# Mutating a minibinder against a bacterial response regulatory domain

The target is a bacterial response regulatory domain-containing protein.

Target sequence: MPHILLVDDEEALRESLTYTLQKEGYIVTTAGDGMSAIKQFHKQVPDIILLDLMLPGIDGMEVCWRLRAFSDIPIVMLTAKDQDIEKIWGLEAGADDYITKPFSTRELLARIKAVLRRRTDEKKGDANSIAGEQGNTNAEEQIRKF

Starting binder: PRRERYRRMLRRILRKLRRYFRARARKSGLSSDDEFIAAAESSDPSDTSSEARTVRRLLRWYRLPKRLLREAEAAQ

Predicted starting complex, target first:
Amino acid sequence: MPHILLVDDEEALRESLTYTLQKEGYIVTTAGDGMSAIKQFHKQVPDIILLDLMLPGIDGMEVCWRLRAFSDIPIVMLTAKDQDIEKIWGLEAGADDYITKPFSTRELLARIKAVLRRRTDEKKGDANSIAGEQGNTNAEEQIRKF
Amino acid sequence: PRRERYRRMLRRILRKLRRYFRARARKSGLSSDDEFIAAAESSDPSDTSSEARTVRRLLRWYRLPKRLLREAEAAQ
């Protein structure tokens, strides 16, 4: 049963998403700010992190970068429409996907499943291959558009 | 060992940003990424054009890893 750490400072959104994710069979823990997110991560390591960029205190990009010092756990960024550059740098820092607000429940769940499925596929491939090589190329191509 | 991996990640990101800034400098007739960065930092903050907004956001994401790397090196 996958465990999701949900990081967002908006209480109503956290409650709504927690309900939706729990209905789908996920274990959910939450944090309302960047430092709490790091503390909660160390307290109970999740299978995936949903991370809002706009957090009080240290922002979500800094949380993503600091977590990558310790962990490969999948991170999906929650972004605003005008944060296209932040999406690129989140992916460069090792975030696994992003979702632009506002998003539907269907889009959220599909992105989570895709990220978790990709992780399972990488685990199957460990016997035959060294860690994946393609992420850097995609980020550079997207940056070129700017 | 973990601190070194973290510093390497930050250096990689800074290198990629400077490569992008060098490309932009060439298009603007400037000779280096440092000149592009300095010009962008001196730019009019009231400029609301799409390009100016993009450059300011890129500078924001340049300053963060630069600050984090400086902090990580000072702790050593």
């Amino acid at each position: 049963m996958p465990h999701i750490l949900l990081v967002d400072d908006e209480e109503a959104l956290r409650e709504s998403l927690t309900y939706t994710l729990q209905k789908e069979g996920y274990i959910v823990t939450t944090a309302g700010d960047g430092m709490s997110a790091i503390k909660q991560f160390h307290k109970q390591v999740p299978d995936i992190i949903l991370l809002d960029l706009m957090l009080p205190g240290i922002d979500g990009m800094e949380v993503c970068w600091r977590l990558r010092a310790f962990s490969d756990i999948p991170i999906v960024m929650l972004t605003a429409k005008d944060q296209d550059i932040e999406k690129i740098w989140g992916l460069e820092a090792g975030a696994d996907d992003y979702i632009t607000k506002p998003f539907s429940t269907r889009e959220l769940l599909a992105r989570i499943k895709a990220v978790l499925r990709r992780r399972t596929d990488e685990k199957k491939g460990d016997a035959n291959s060294i860690a994946g090589e393609q992420g850097n190329t995609n980020a550079e191509e997207q940056i070129r558009k700017f | 060992p973990r601190r070194e991996r973290y510093r390497r990640m930050l250096r990689r990101i800074l290198r990629k940003l400077r490569r992008y800034f060098r490309a932009r400098a060439r298009k603007s007739g400037l000779s280096s990424d440092d000149e592009f960065i300095a010009a962008a930092e001196s730019s009019d903050p009231s400029d609301t054009s799409s390009e100016a907004r993009t450059v300011r956001r890129l500078l924001r994401w340049y300053r963060l890893p630069k600050r984090l790397l400086r902090e990580a090196e000072a702790a050593q």

All structures and binding outcomes here are computed predictions of the interface, untested by experiment.

Mutant 1. In the starting binder, our first template, changing tyrosine 6 to leucine, isoleucine 13 to methionine and leucine 68 to glutamate gives a predicted loss. Originally, Tyr6 and Ile13 in helix 1 cover the target's Ala69, Trp65 and Trp89, while Leu68 in helix 3 meets target Glu62 and Trp65. The mutant cannot be placed reliably. Repulsion between the new glutamate and Glu62 is plausible, but any of the mutations could be responsible.

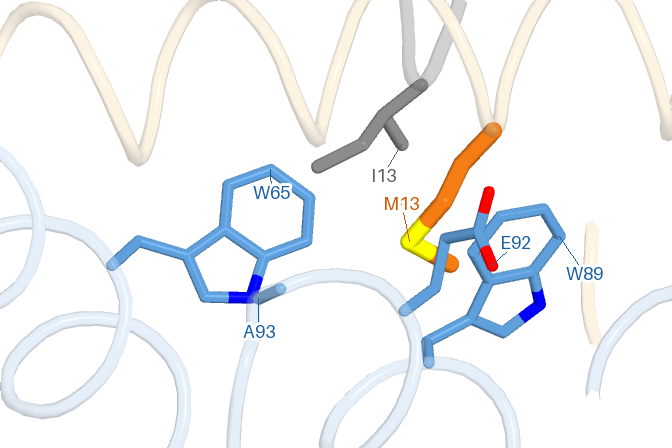
Isoleucine 13 (gray) to methionine (orange), overlaid on the template's pose, with target Trp65, Trp89, Glu92 and Ala93 in blue. Throughout, dashed lines are the polar contacts of just the one model drawn; some don't hold up in repeat predictions, and the text doesn't count them.

Mutant 2. Changing arginine 2 to tyrosine and arginine 5 to tyrosine is predicted to be deleterious. At the start of helix 1, Arg2 only grazes target Ala69 and Arg5 has no stable partner, yet the mutant finds no dependable binding position. These sparse contacts explain little, though losing positive charge may matter.

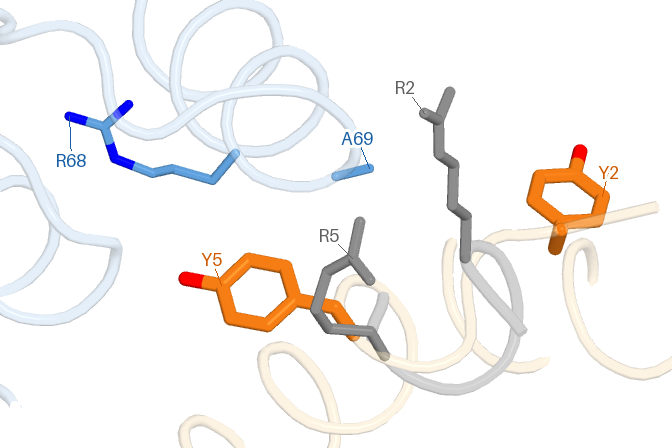
Arginines 2 and 5 to tyrosine, overlaid on the template's pose beside target Arg68 and Ala69.

Mutant 3. With arginine 60 to histidine, predicted binding is essentially unchanged, and the template stays. This helix 3 position trades its salt bridge to target Asp59 for a hydrogen bond. Elsewhere, binder Arg5 pairs with target Asp72, and binder Met9 meets target Ala93. Either kind of polar partner seems to satisfy Asp59.

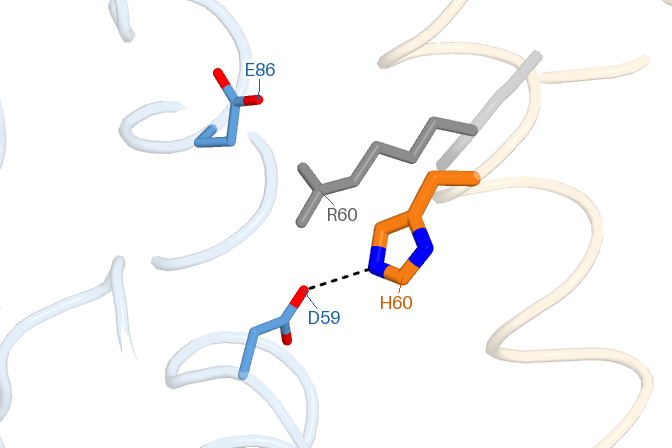
Arginine 60 to histidine, with target Asp59 and Glu86.

Mutant 4. Together, arginine 2 to valine, arginine 57 to tyrosine and leucine 58 to methionine are predicted to be neutral and are not kept. Val2 rests on target Phe70, and binder Trp61 gains target Trp65. In helix 3, position 57 gives up packing against target Ile85 as Met58 takes it over, so gains and losses may cancel.

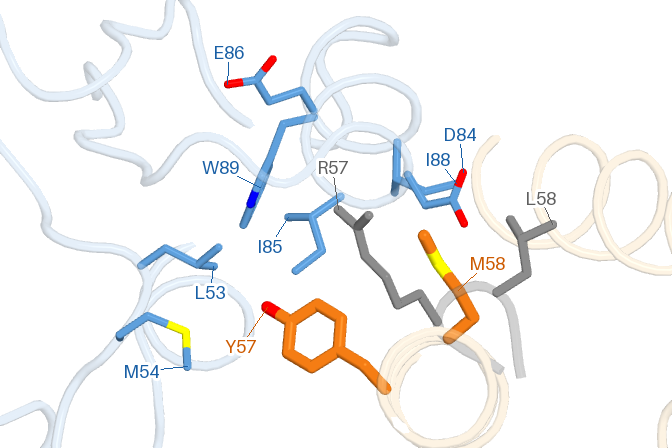
Arginine 57 to tyrosine and leucine 58 to methionine, near target Leu53, Met54, Ile85 and Trp89.

Mutant 5. Alanine 23 to arginine with serine 50 to lysine brings a predicted gain, and both enter the template. Neither original residue engages the target steadily, nor does Arg23. Lys50 in helix 3, however, forms a salt bridge with target Asp82, while binder Arg5 gains one with target Asp72. Better charge pairing is a likely reason, although neither mutation is tested alone.

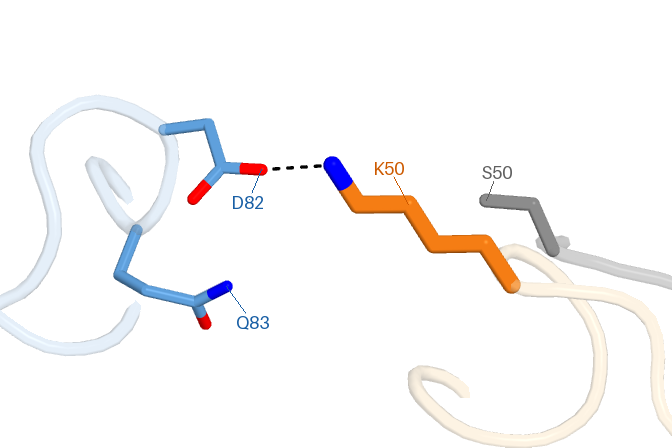
Serine 50 to lysine near target Asp82 and Gln83, with the old binder overlaid on the new pose.

Mutant 6. Methionine 9 to phenylalanine is computed to be favorable and is carried forward. From helix 1, methionine lies against target Arg68 and Ala93; phenylalanine keeps these neighbors and also reaches the target's Trp65 and Gly94. As the only mutation, it earns the credit, probably because a broad, rigid ring covers this patch better than a flexible chain.

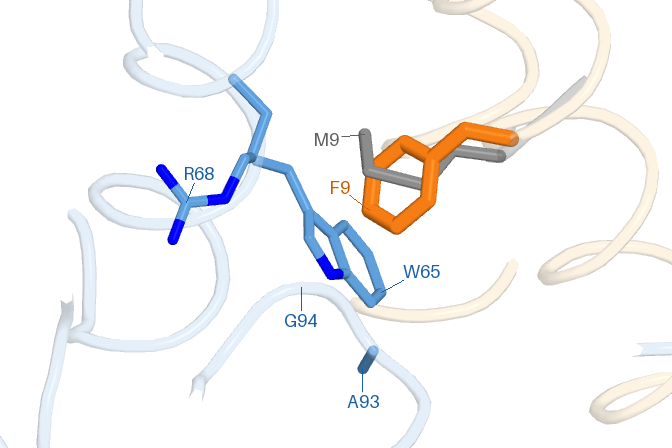
Methionine 9 to phenylalanine among target Trp65, Arg68, Ala93 and Gly94, with the old binder overlaid on the new pose.

Mutant 7. A binder carrying arginine 7 to isoleucine, leucine 58 to alanine and tryptophan 61 to tyrosine is predicted to bind worse and is set aside. In helix 3, Tyr61 preserves the hydrogen bond to target Asp59 and the packing on Met61 and Trp65, but exchanges the target's Leu53 and Ile85 for Trp89. Ala58 merely brushes target Ile88, and position 7 has no steady partner. Reduced side-chain bulk could contribute, but no single cause is isolated.

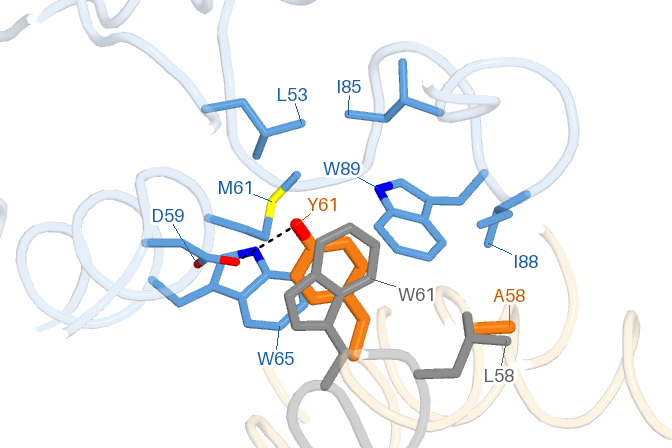
Tryptophan 61 to tyrosine and leucine 58 to alanine, with target Asp59, Met61, Trp65, Ile85 and Trp89.

Mutant 8. Predicted binding is reduced by lysine 16 to leucine, tyrosine 20 to phenylalanine and threonine 48 to proline, so the template stands. In helix 1, Leu16 touches target Trp89 as well as Glu92, and Phe20 newly reaches target Ile85. Yet binder Arg57 and Leu68 lose target Met54 and Arg66, respectively. Removing a positive charge beside Glu92, or stiffening a loop outside the interface with Pro48, may outweigh the added packing.

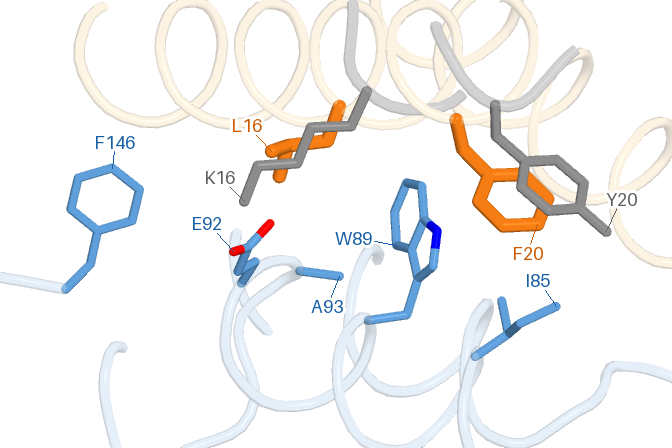
Lysine 16 to leucine and tyrosine 20 to phenylalanine, with target Ile85, Trp89 and Glu92.

Mutant 9. Glutamate 4 to arginine, aspartate 33 to alanine and leucine 64 to isoleucine are jointly predicted to be beneficial, giving a new template. The contacts do not show why: Ile64 sits against target Glu62 and Trp65 as leucine did, and positions 4 and 33, in helices 1 and 2, make no lasting contact. A more positive binder may suit the site's acidic residues.

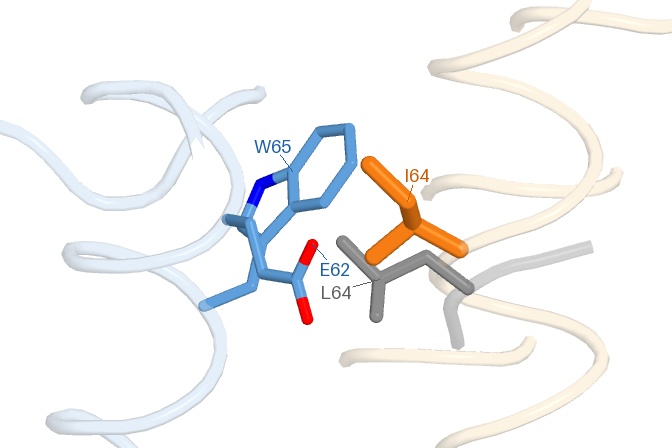
Leucine 64 to isoleucine, beside target Glu62 and Trp65.

Mutant 10. Combining tyrosine 20 to phenylalanine with glutamate 73 to leucine produces a large predicted loss. In the template, Tyr20 now leans on target Ile88, while Glu73, late in helix 3, has no stable partner. The mutant has no trustworthy placement to inspect. Phe20 also appeared in mutant 8, which casts suspicion on removing the hydroxyl without proving the case.

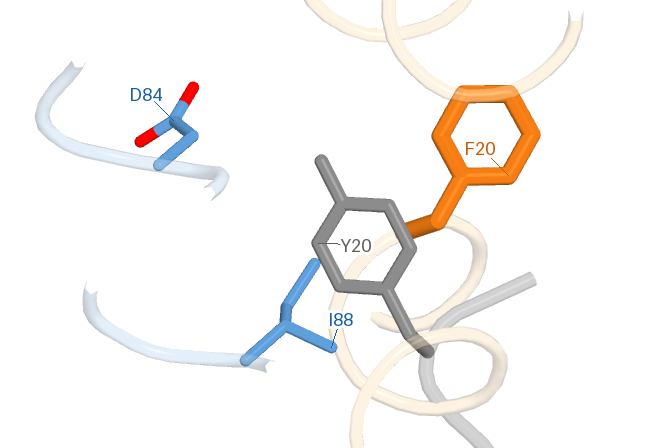
Tyrosine 20 to phenylalanine, overlaid on the template's pose near target Asp84 and Ile88.

Mutant 11. With tryptophan 61 to tyrosine, proline 65 to glycine and glutamate 73 to leucine, predicted binding is improved, and all three join the template. The binder shifts, and Leu73 settles against target Ala139, Gln142 and Ile143, a partly nonpolar patch that plausibly prefers leucine to a charge. Tyr61 retains the hydrogen bond to target Asp59 and most of the old packing. Gly65 largely releases target Trp65, which binder Tyr6 now covers, and binder Leu58 gains target Trp89. Since Tyr61 and Leu73 each appeared in an unfavorable mutant, context seems important; removing proline may let helix 3 adjust.

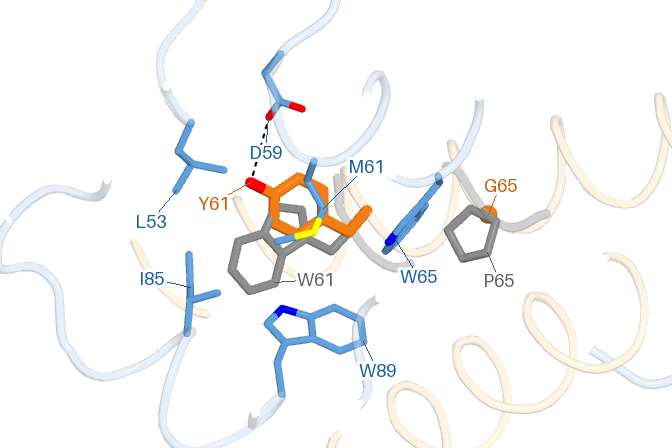
Tryptophan 61 to tyrosine and proline 65 to glycine near target Asp59, Met61, Trp65 and Trp89, with the old binder overlaid on the new pose.

Mutant 12. Arginine 11 to lysine, leucine 17 to alanine and tyrosine 62 to histidine leave predicted binding about the same and are not adopted. Each replacement keeps its predecessor's role, which may explain the tolerance. Lys11 hydrogen-bonds to target Gln142, Ala17 touches target Trp89, and His62 bonds to the backbone of target Phe146. Binder Arg70 gains a salt bridge to target Glu140, while binder Tyr6 loses its packing against target Trp65.

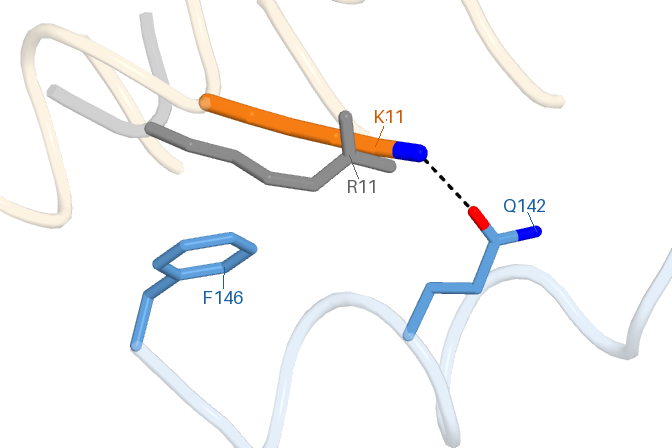
Arginine 11 to lysine, with target Gln142 and Phe146.

Mutant 13. On its own, isoleucine 64 to valine is predicted to be neutral, so isoleucine stays. The shorter branched side chain still reaches target Glu62 and Trp65, suggesting that the extra carbon is dispensable. Binder Tyr61 loses target Ile85, perhaps offset by binder Arg70 pairing with target Glu140.

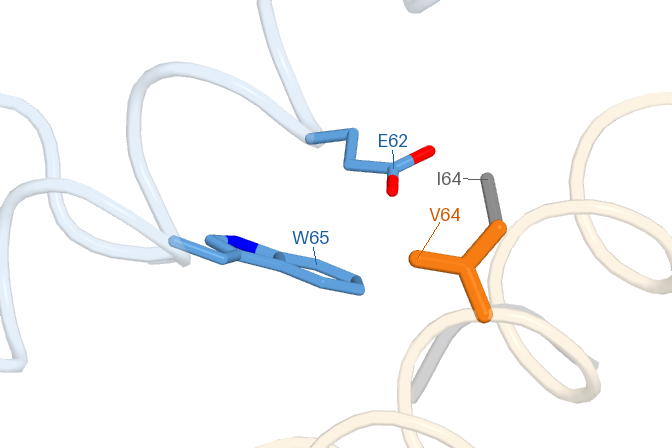
Isoleucine 64 to valine, beside target Glu62 and Trp65.

Mutant 14. The mutant with arginine 2 to tyrosine, leucine 69 to valine and glutamine 76 to serine is predicted to bind far worse. Leu69 in helix 3 rests against target Ile143 and Phe146, whereas valine holds neither. Tyr2 adds target Ser71 to its neighbors, and the terminal residue stays unengaged. The binder moves, gaining contacts at target Leu91 and Glu92, but its Arg5, Tyr6 and Ile13 lose interactions with target Asp72, Trp65 and Trp89, respectively. Mutations at either end could drive this rearrangement.

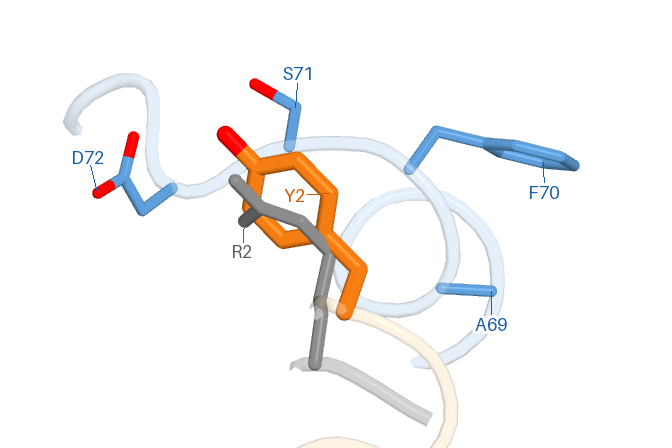
Arginine 2 to tyrosine, with target Ala69, Phe70, Ser71 and Asp72.

Mutant 15. Arginine 3 to leucine, arginine 7 to isoleucine and isoleucine 64 to valine are together computed to be unfavorable. Val64 keeps its neighbors, but binder Ile13, Tyr20 and Tyr61 lose target Trp89, Ile88 and Ile85, respectively. Because valine alone was neutral, the helix 1 mutations are the likelier cause. Neither arginine contacts the target steadily, so they may act through overall charge or helix stability.

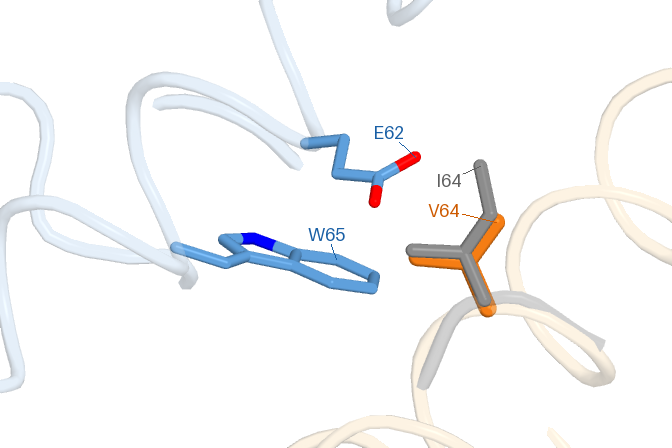
Isoleucine 64 to valine in this mutant, with target Glu62 and Trp65.

Mutant 16. Changing arginine 57 to tyrosine, leucine 69 to methionine and alanine 72 to isoleucine sharply reduces predicted binding. Tyr57 maintains contact with target Ile85 and position 72 remains unengaged, but Met69 lets go of target Ile143 and Phe146. The binder shifts, its Tyr6 and Tyr61 losing packing on target Trp65 and Ile85, respectively. Read alongside mutant 14, this suggests that leucine's shape matters at position 69, though it is never mutated alone.

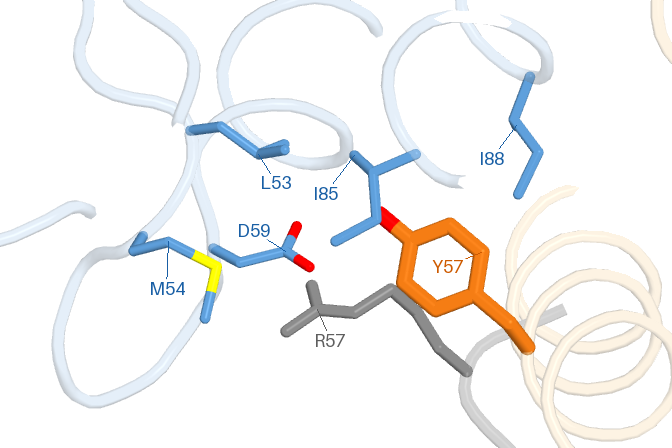
Arginine 57 to tyrosine, with target Leu53, Met54, Asp59, Ile85 and Ile88.

The best design overall is mutant 11, which has a confidently modelled interface and is predicted to bind far better than the starting binder. It accumulates the mutations of mutants 5, 6, 9 and 11.

Final binder: PRRRRYRRFLRRILRKLRRYFRRRARKSGLSSADEFIAAAESSDPSDTSKEARTVRRLLRYYRIGKRLLREALAAQ

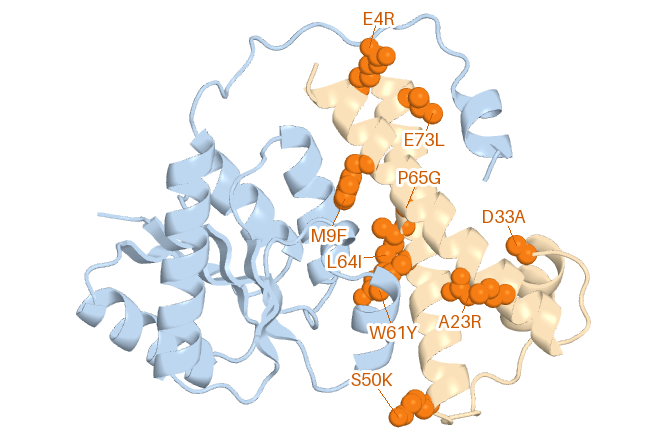
The whole final complex, with the target pale blue, the binder pale orange and side chains that differ from the start as orange spheres.

The predictions favor a binder whose helices 1 and 3 cover the target's Trp65 and Trp89 with aromatic and aliphatic side chains. Phenylalanine at binder position 9 has the clearest support, and it works alongside Tyr6, Ile13, Leu68, a branched hydrophobic residue at 64, and a ring at 61 that can hydrogen-bond to target Asp59. The binder's Leu69 and Leu73 extend this packing to the target's C-terminal region around Ile143.

Around that core, the models favor positive charge, with binder Arg5, Lys16, Arg60 and Arg67 pairing with target Asp72, Glu92, Asp59 and Glu62, respectively. Histidine is tolerated at 60, and the salt bridge from binder Lys50 does not persist in the final model.

The predictions argue against replacing the binder's Leu69, putting an acid at 68 or phenylalanine at 20, and exchanging several early helix 1 arginines for bulky uncharged residues. Each of these cautions comes from combined mutations, so it is less certain than the predicted preference for Phe9.